A surface crowded with carboxylates is an awkward thing to bind, because each charge taken out of water needs a new partner. This site, on a cupin domain-containing protein from Aliamphritea, mixed its acids with basic residues, exposed backbone and a few hydrophobic side chains. The binder was a nanobody. All structures were predictions, and every outcome was computed from them rather than measured.

The target, possibly one domain of the protein: MAIFKMAGVQRAVTEALDDWGDTPVPEDGPASKLRGLAQTFDDDRVEVGVWEASPGRWRRQIEQAEMCYFLAGHCSYTDEAGVTTDIRAGDLLYFPANSLGIWEIHQPSRKVFIVHQ

The starting nanobody, numbered sequentially rather than by an antibody scheme: QVQLQESGGGLVQPGGSLRLSCAASGDLSEFKKVGWYRQAPGHQRELVAVKYRGGSADYTESVKGRFTISRDNARKMVYLQMNSLKPEDTAVYYCNAGLSISSSRDTTKSLYWGQGTQVTVSS

Backbone model:
């Protein structure tokens, strides 16, 4: 299998990202609009991509373990214990499988991510 | 547009079993994940089980060993076998299917939901 490269993810303009739609169950205001590009591998066991979210707030269950690195923006994730993780450009996060919490996007934010089953 | 319709809910005594069914109006093989969620009155909808197209499945801790999710693409069906039912399992159960494997991509455009079926576990 050849190496996969997604070039220029930090500098890609928002319009070059696919429209993924609105978050399904927003809390306290308008839904975040999600955009991105993604590729799957290994019979859909792996997904890699770039993700961009507009301001908004929603409950998000993270079914698969996810590693992500934020390229831009400001957001936070509050887990079920009430612990809030503040997230800014340059931060790397690991979400254990079945993490549950509230995702809040304070400023338009962009991340790269990988999930693995 | 694919539509999902649940059936098989009802009233059952503690320790009993139910099998929930979810019929899809279209090709189920295009979905990368299928699942069951539940919502009790006054609570938020929570994941019960998810099955990925690659064959793996995950369950919320409270149902592990008691519930089994399966899918039959040829029959366009998703199932949830529920054994050893407890009063805490009482909820509306929703069938769900997703066009992506990652919750990062879950949106109103990529997730499809059924209308729900009531499960009540009481003596």
């Amino acid at each position: 299998m050849a190496i996969f490269k997604m070039a220029g993810v930090q500098r890609a303009v928002t319009e070059a990202l696919d429209d993924w739609g609105d978050t399904p169950v927003p809390e306290d205001g308008p839904a975040s609009k999600l955009r991105g590009l993604a590729q799957t591998f290994d019979d859909d066991r792996v997904e890699v991509g770039v993700w961009e979210a507009s301001p908004g707030r929603w409950r998000r269950q993270i079914e698969q373990a996810e590693m992500c690195y934020f390229l831009a923006g400001h957001c936070s994730y509050t887990d079920e214990a009430g612990v809030t993780t503040d997230i800014r450009a340059g931060d790397l996060l690991y979400f254990p499988a079945n993490s549950l919490g509230i995702w809040e996007i304070h400023q338009p934010s962009r991340k790269v991510f990988i999930v693995h089953q | 547009q694919v539509q999902l319709q649940e059936s098989g809910g009802g009233l059952v005594q503690p320790g009993g079993s139910l099998r929930l069914s979810c019929a899809a109006s279209g090709d189920l093989s295009e979905f990368k994940k299928v699942g069951w969620y539940r919502q009790a009155p006054g609570h938020q909808r929570e994941l019960v089980a998810v099955k990925y197209r690659g064959g793996s499945a995950d369950y919320t801790e409270s149902v592990k060993g008691r519930f089994t999710i399966s899918r039959d693409n040829a029959r366009k069906m998703v199932y949830l076998q529920m054994n050893s039912l407890k009063p805490e399992d009482t909820a509306v159960y929703y069938c769900n299917a997703g066009l992506s494997i990652s919750s990062s991509r879950d949106t109103t455009k990529s997730l499809y939901w059924g209308q729900g079926t009531q499960v009540t576990v009481s003596s």

Each trial was compared with the parent sequence, meaning the best design up to that point.

In the first trial, Y52R+S102H left predicted binding about where it was. In CDR2, Arg52 kept the tyrosine's contacts with the target's Gln64 and Gln117 and added a salt bridge to Glu63. In CDR3, His102 gave up the serine's backbone hydrogen bond to target Glu47, lay against Glu47 and Val115, and bonded to Gln64 and the Asp44 backbone. The extra contacts brought no net gain, and neither edit was kept.

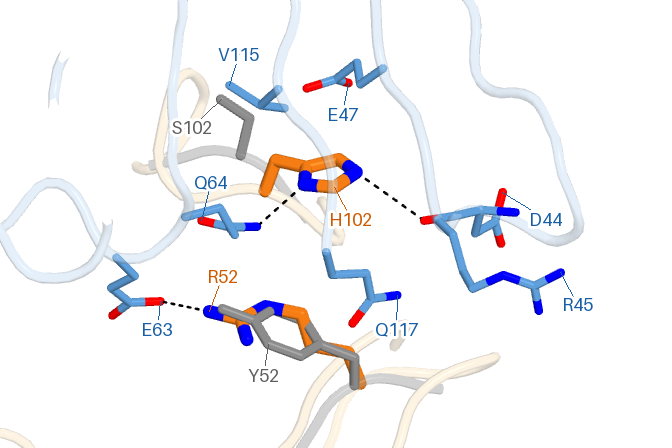
Y52R+S102H near target Glu47, Glu63, Gln64 and Val115, with old side chains gray, new ones orange and target residues blue. Here and below, any dashes link polar atoms that lie close in one sampled model; some don't hold up in repeat predictions, and the text doesn't count them.

The S102R variant's predicted affinity was lower than that of the parent sequence. Arginine might seem a natural partner for target Glu47, to which the serine's backbone had bonded, but the model could not settle on a reliable complex. Perhaps the side chain was too long for this position. Ser102 stayed.

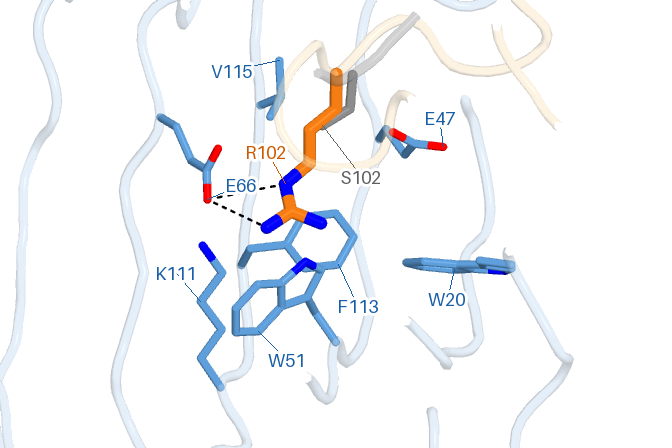
S102R with target Glu47, Trp51, Phe113 and Val115.

K33R gave a better binder in the prediction. This CDR1 residue formed a salt bridge with target Glu63 as either lysine or arginine, so the differences lay around it. The binder's Tyr37 closed against Glu63, and its Tyr52 and Ile101 backbone bonded to target Gln64, although some contacts elsewhere lapsed. The broader guanidinium may have helped organize this polar patch. K33R entered the parent sequence.

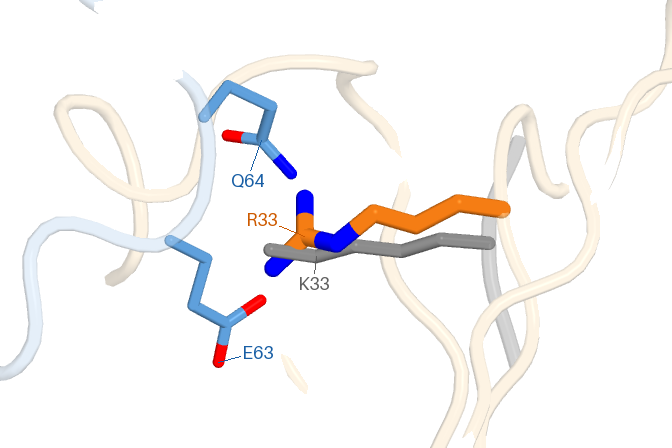
K33R beside target Glu63 and Gln64.

Placed in that parent sequence, G54S+S103D shifted modelled binding unfavorably. In CDR2, Gly54 had only grazed target Asp43, whereas Ser54 met Arg45 and bonded to Gln117. In CDR3, Ser103 had hydrogen-bonded to the target backbone at Gln61 and Glu63, and to Gln64. Asp103 traded these for a bond to the Ile62 backbone and a salt bridge to Arg60, with acidic Glu66 close by. Repulsion was a plausible cause, though this trial could not separate the edits. Both were dropped.

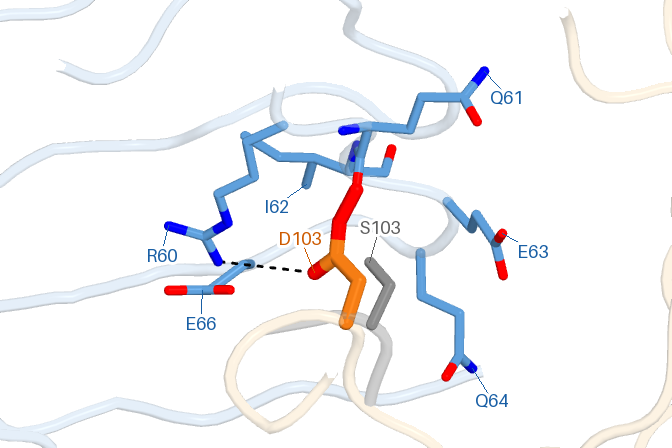
S103D among target Arg60, Ile62, Glu63 and Glu66.

For S104D, computed affinity appeared about the same as the parent sequence's. The CDR3 serine had bonded to target Arg60 and Glu66. Aspartate kept its backbone bond to Trp51, touched Phe113 and formed salt bridges with Arg60 and Lys111, but it also faced the charge of Glu66, and the binder's Arg33 lost its bridge to Glu63. Gains and costs seemed to cancel, and serine was retained.

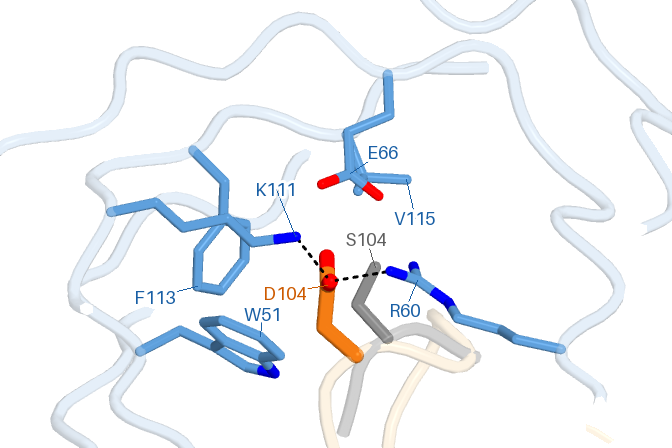
S104D with target Trp51, Arg60, Glu66 and Lys111.

T108Y made a far worse predicted binder. Further along CDR3, Thr108 had paired backbone to backbone with target Asp22 and rested against Pro24. With tyrosine, no dependable arrangement of the complex emerged. Threonine favors an extended backbone, and a bulky ring may have disturbed that pairing. The edit was discarded.

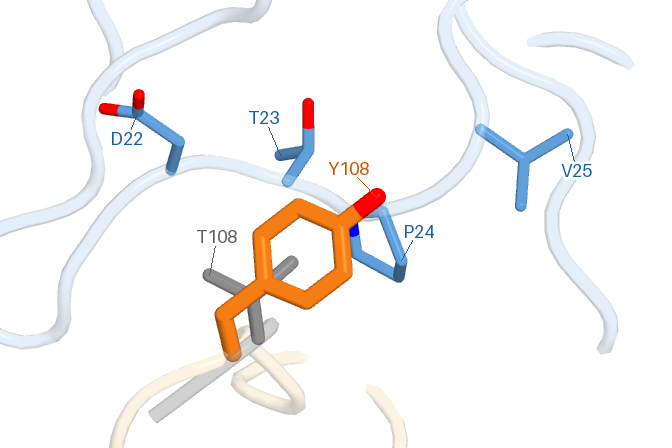
T108Y beside target Asp22, Thr23 and Pro24.

Next door, T107E moved predicted binding sharply downward. Thr107 had nestled among the target's Trp20, Gly21, Asp22 and Leu34, hydrogen-bonding to the Trp20 backbone. The glutamate variant could not be placed with confidence. A longer, charged side chain probably suited this snug, partly hydrophobic niche poorly, and it was not kept.

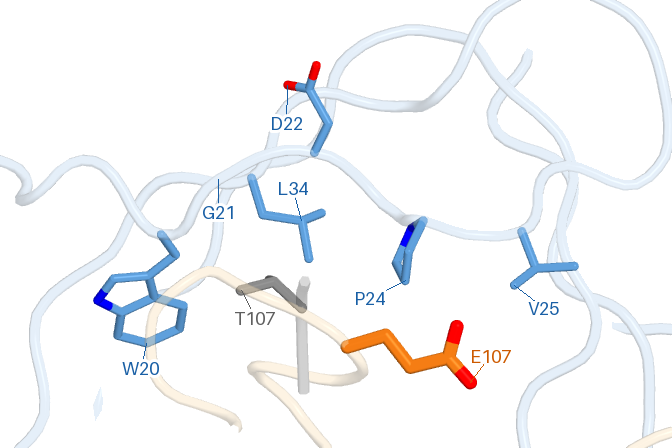
T107E with target Trp20, Gly21, Asp22 and Leu34.

The T107I variant's expected affinity was also far below the parent sequence's, again without a trustworthy pose. Isoleucine preserves threonine's branching and adds no charge, so charge alone could not explain both results. Each replacement was larger and lacked the hydroxyl, suggesting that the niche required small size, the bond to the target's Trp20 backbone, or both. Thr107 remained.

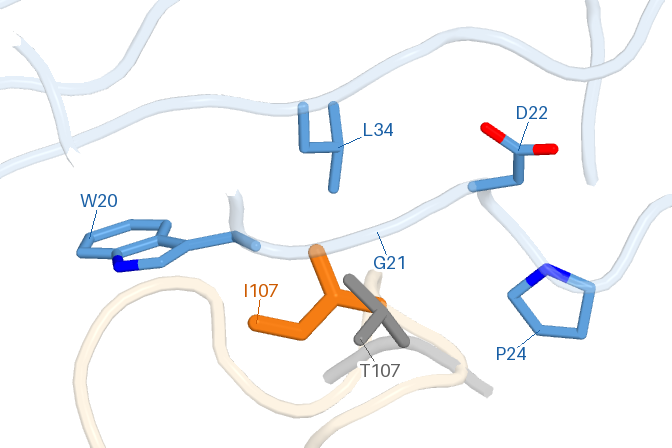
T107I with target Trp20, Gly21 and Leu34.

S56Q+S103Y yielded a worse binder in the model. In CDR2, Ser56 had hydrogen-bonded to target Gln117, which the longer glutamine merely brushed. Tyr103 lay against target Glu63 and bonded through its backbone to Arg60, but lost the serine's bonds to Gln61, Glu63 and Gln64. The binder's Arg33 also let go of Glu63. Either edit could have been responsible, and neither was carried forward.

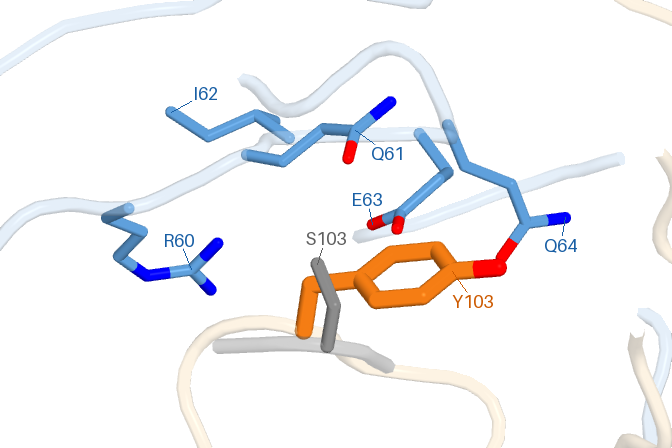
S103Y along target Arg60, Gln61, Glu63 and Gln64.

S103D, now on its own, weakened predicted binding. Aspartate touched target Ile62 and still bonded to the Glu63 backbone, but it lost the serine's bonds to Gln61 and Gln64 and brought its charge close to Glu63. The binder's neighboring Ser104 released Glu66. This edit was therefore harmful without G54S, and the results at 103 pointed to a need for a small, neutral hydrogen-bond donor. Serine stayed.

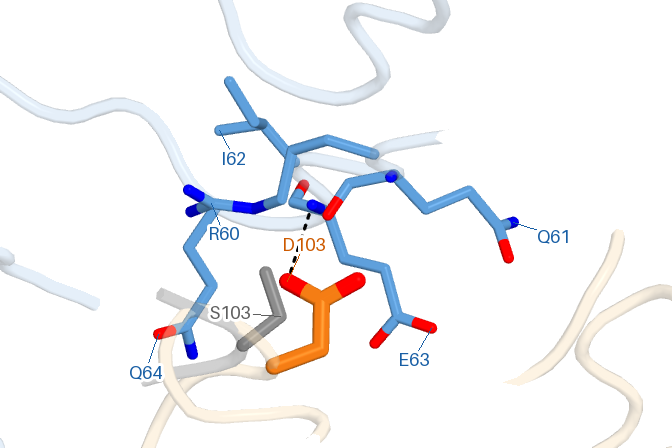
S103D beside target Gln61, Ile62, Glu63 and Gln64.

The G54S+S102V variant's computed affinity was higher than the parent sequence's. Ser54 again reached target Arg45 and Gln117. Val102 lost the serine's backbone bond to Glu47 but fitted against Glu47 and Val115, where a compact hydrophobic group could plausibly shed water without crowding. Elsewhere, the binder's Lys32 regained a salt bridge to target Asp44, its Ser104 met Ile62, and its Asp106 backbone bonded to Arg60. Neither edit was tested alone, so the credit belonged to the pair, and both joined the parent sequence.

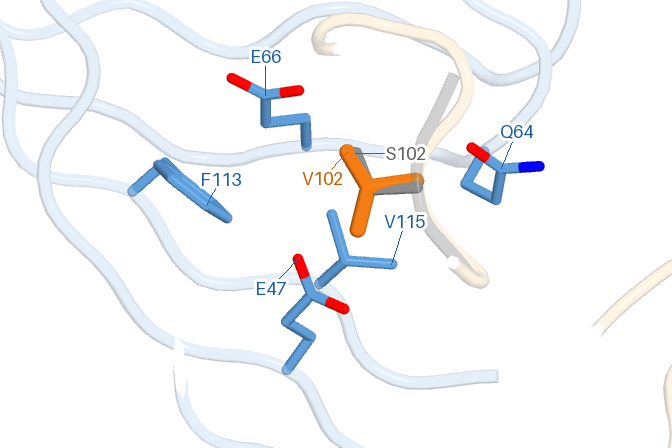
S102V with target Glu47, Phe113 and Val115.

S104D, retried in this new background, gave a far worse predicted binder. Aspartate again bridged to target Arg60 and Lys111 while sitting near Glu66. This time the backbone bond to Trp51 went, along with the serine's contacts with Ile62 and Glu66, and the binder's Ser103 lost backbone bonds to Arg60 and Gln64. The loop may have had less freedom to accommodate the charge with Ser54 and Val102 in place. An edit that had been neutral was now costly, and it was rejected.

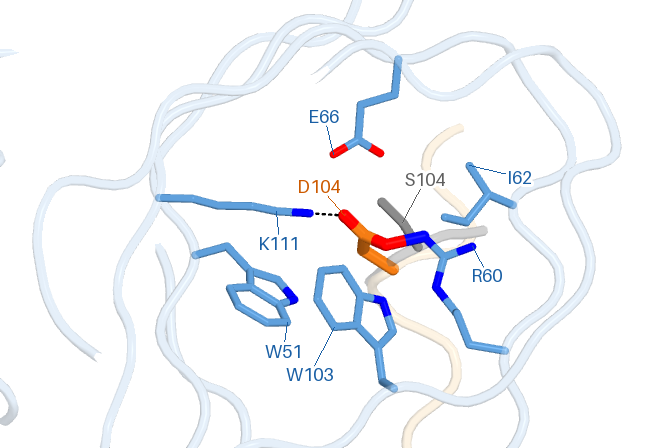
S104D among target Trp51, Arg60, Ile62, Glu66 and Lys111.

Introducing D106M shifted modelled binding unfavorably. Aspartate and methionine made the same backbone bond from CDR3 to target Arg60, so the direct contacts did not explain the decline. The binder's Ser54, Ile101 and Ser104 each lost some packing, hinting at an indirect effect on the fit. Asp106 was kept.

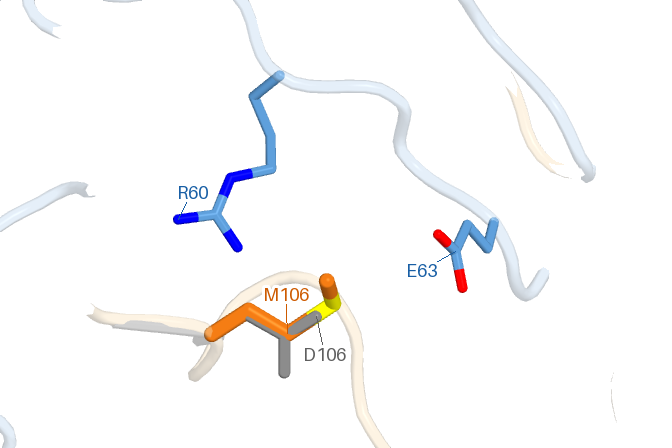
D106M near target Arg60 and Glu63.

With K109P, predicted affinity fell far below that of the parent sequence, and the model found no convincing pose. Lys109, in CDR3, had formed a salt bridge with target Asp19 and lain against Gly21. Proline removes the charge and constrains the backbone right beside the binder's pairing with target Asp22, and either effect could have mattered. Lysine stayed.

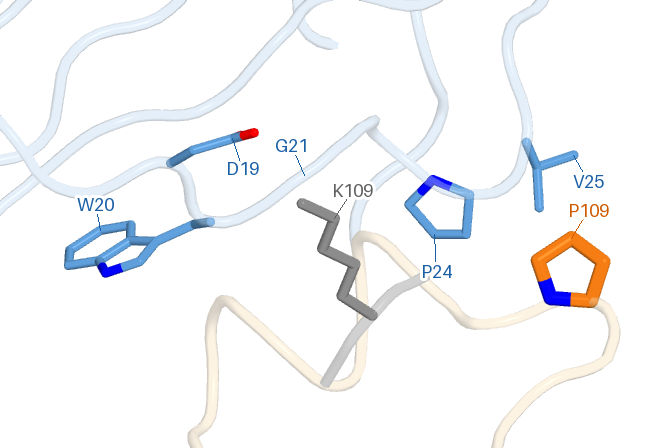
K109P laid onto the earlier design's pose, with target Asp19, Trp20 and Gly21.

V50N produced a better binder by prediction. Val50, in CDR2, had made no lasting contact with the target, whereas asparagine hydrogen-bonded to Glu63. The binder's Ser103 also gained a bond to target Gln64. Offering the carboxylate a neutral donor in place of a hydrophobic group apparently outweighed a new close approach between binder Glu46 and target Glu80. V50N entered the parent sequence.

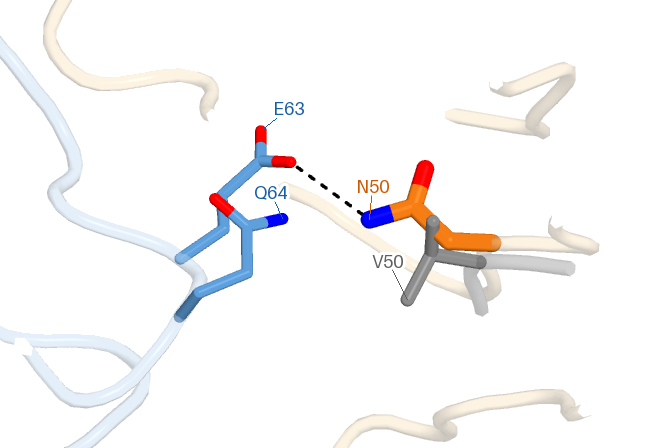
V50N beside target Glu63 and Gln64.

R105K, placed in that sequence, strongly reduced computed binding. Like the CDR3 arginine it replaced, lysine lay against target Trp20 and formed a salt bridge with Glu47, and it also touched Ala38. The binder's Ser103 lost a bond to target Gln64, and its Asp106 came near Glu63. These small changes hardly accounted for so large a drop, although arginine's flat, multidentate head may have fitted in a way an amine could not. Arg105 was retained.

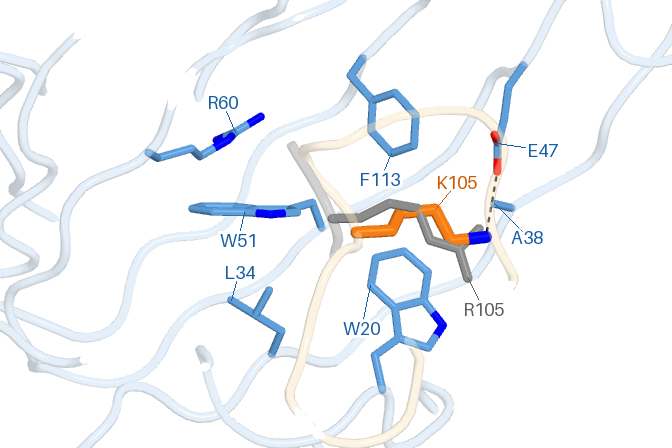
R105K with target Trp20, Ala38 and Glu47.

The best design overall carried K33R, V50N, G54S and S102V. It was predicted to bind far better than the starting nanobody, with a confidently modelled interface.

Its sequence: QVQLQESGGGLVQPGGSLRLSCAASGDLSEFKRVGWYRQAPGHQRELVANKYRSGSADYTESVKGRFTISRDNARKMVYLQMNSLKPEDTAVYYCNAGLSIVSSRDTTKSLYWGQGTQVTVSS

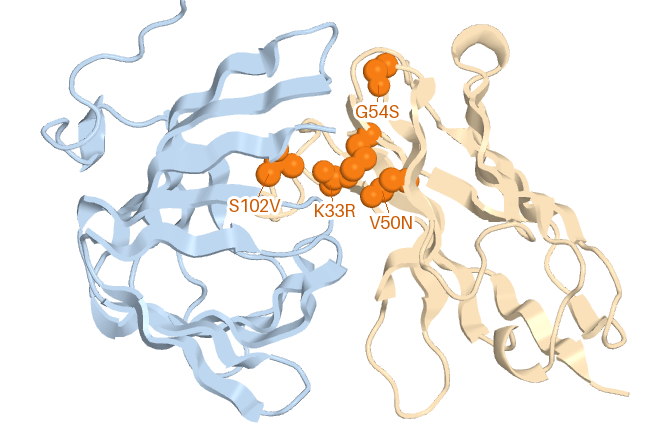
The whole final complex, with the target pale blue, the binder pale orange and side chains that differ from the start as orange spheres.

The predictions favored a binder that kept the core of CDR3 intact. That meant small hydroxyl side chains at 103 and 104 for the target stretch from Arg60 to Glu66, arginine at 105 for target Trp20 and Glu47, and aspartate rather than methionine at 106. Threonines at 107 and 108, followed by Lys109, held the target segment from Asp19 to Pro24.

Around that core, the models preferred a neutral donor at binder position 50 for target Glu63, and a compact valine at 102 together with serine at 54. Arginine was favored at 33, although its salt bridge was no longer evident in the final model. The binder's Lys32 and Arg53 paired with target Asp44, while its Tyr52 and Ser56 met Gln117.

The predictions argued against acids at binder positions 103 and 104, arginine at 102, larger side chains at 107 and 108, proline at 109 and even lysine at 105. On this highly charged target, a new salt bridge was no guarantee of better predicted binding, and close fit and well-placed hydrogen bonds appeared to matter more.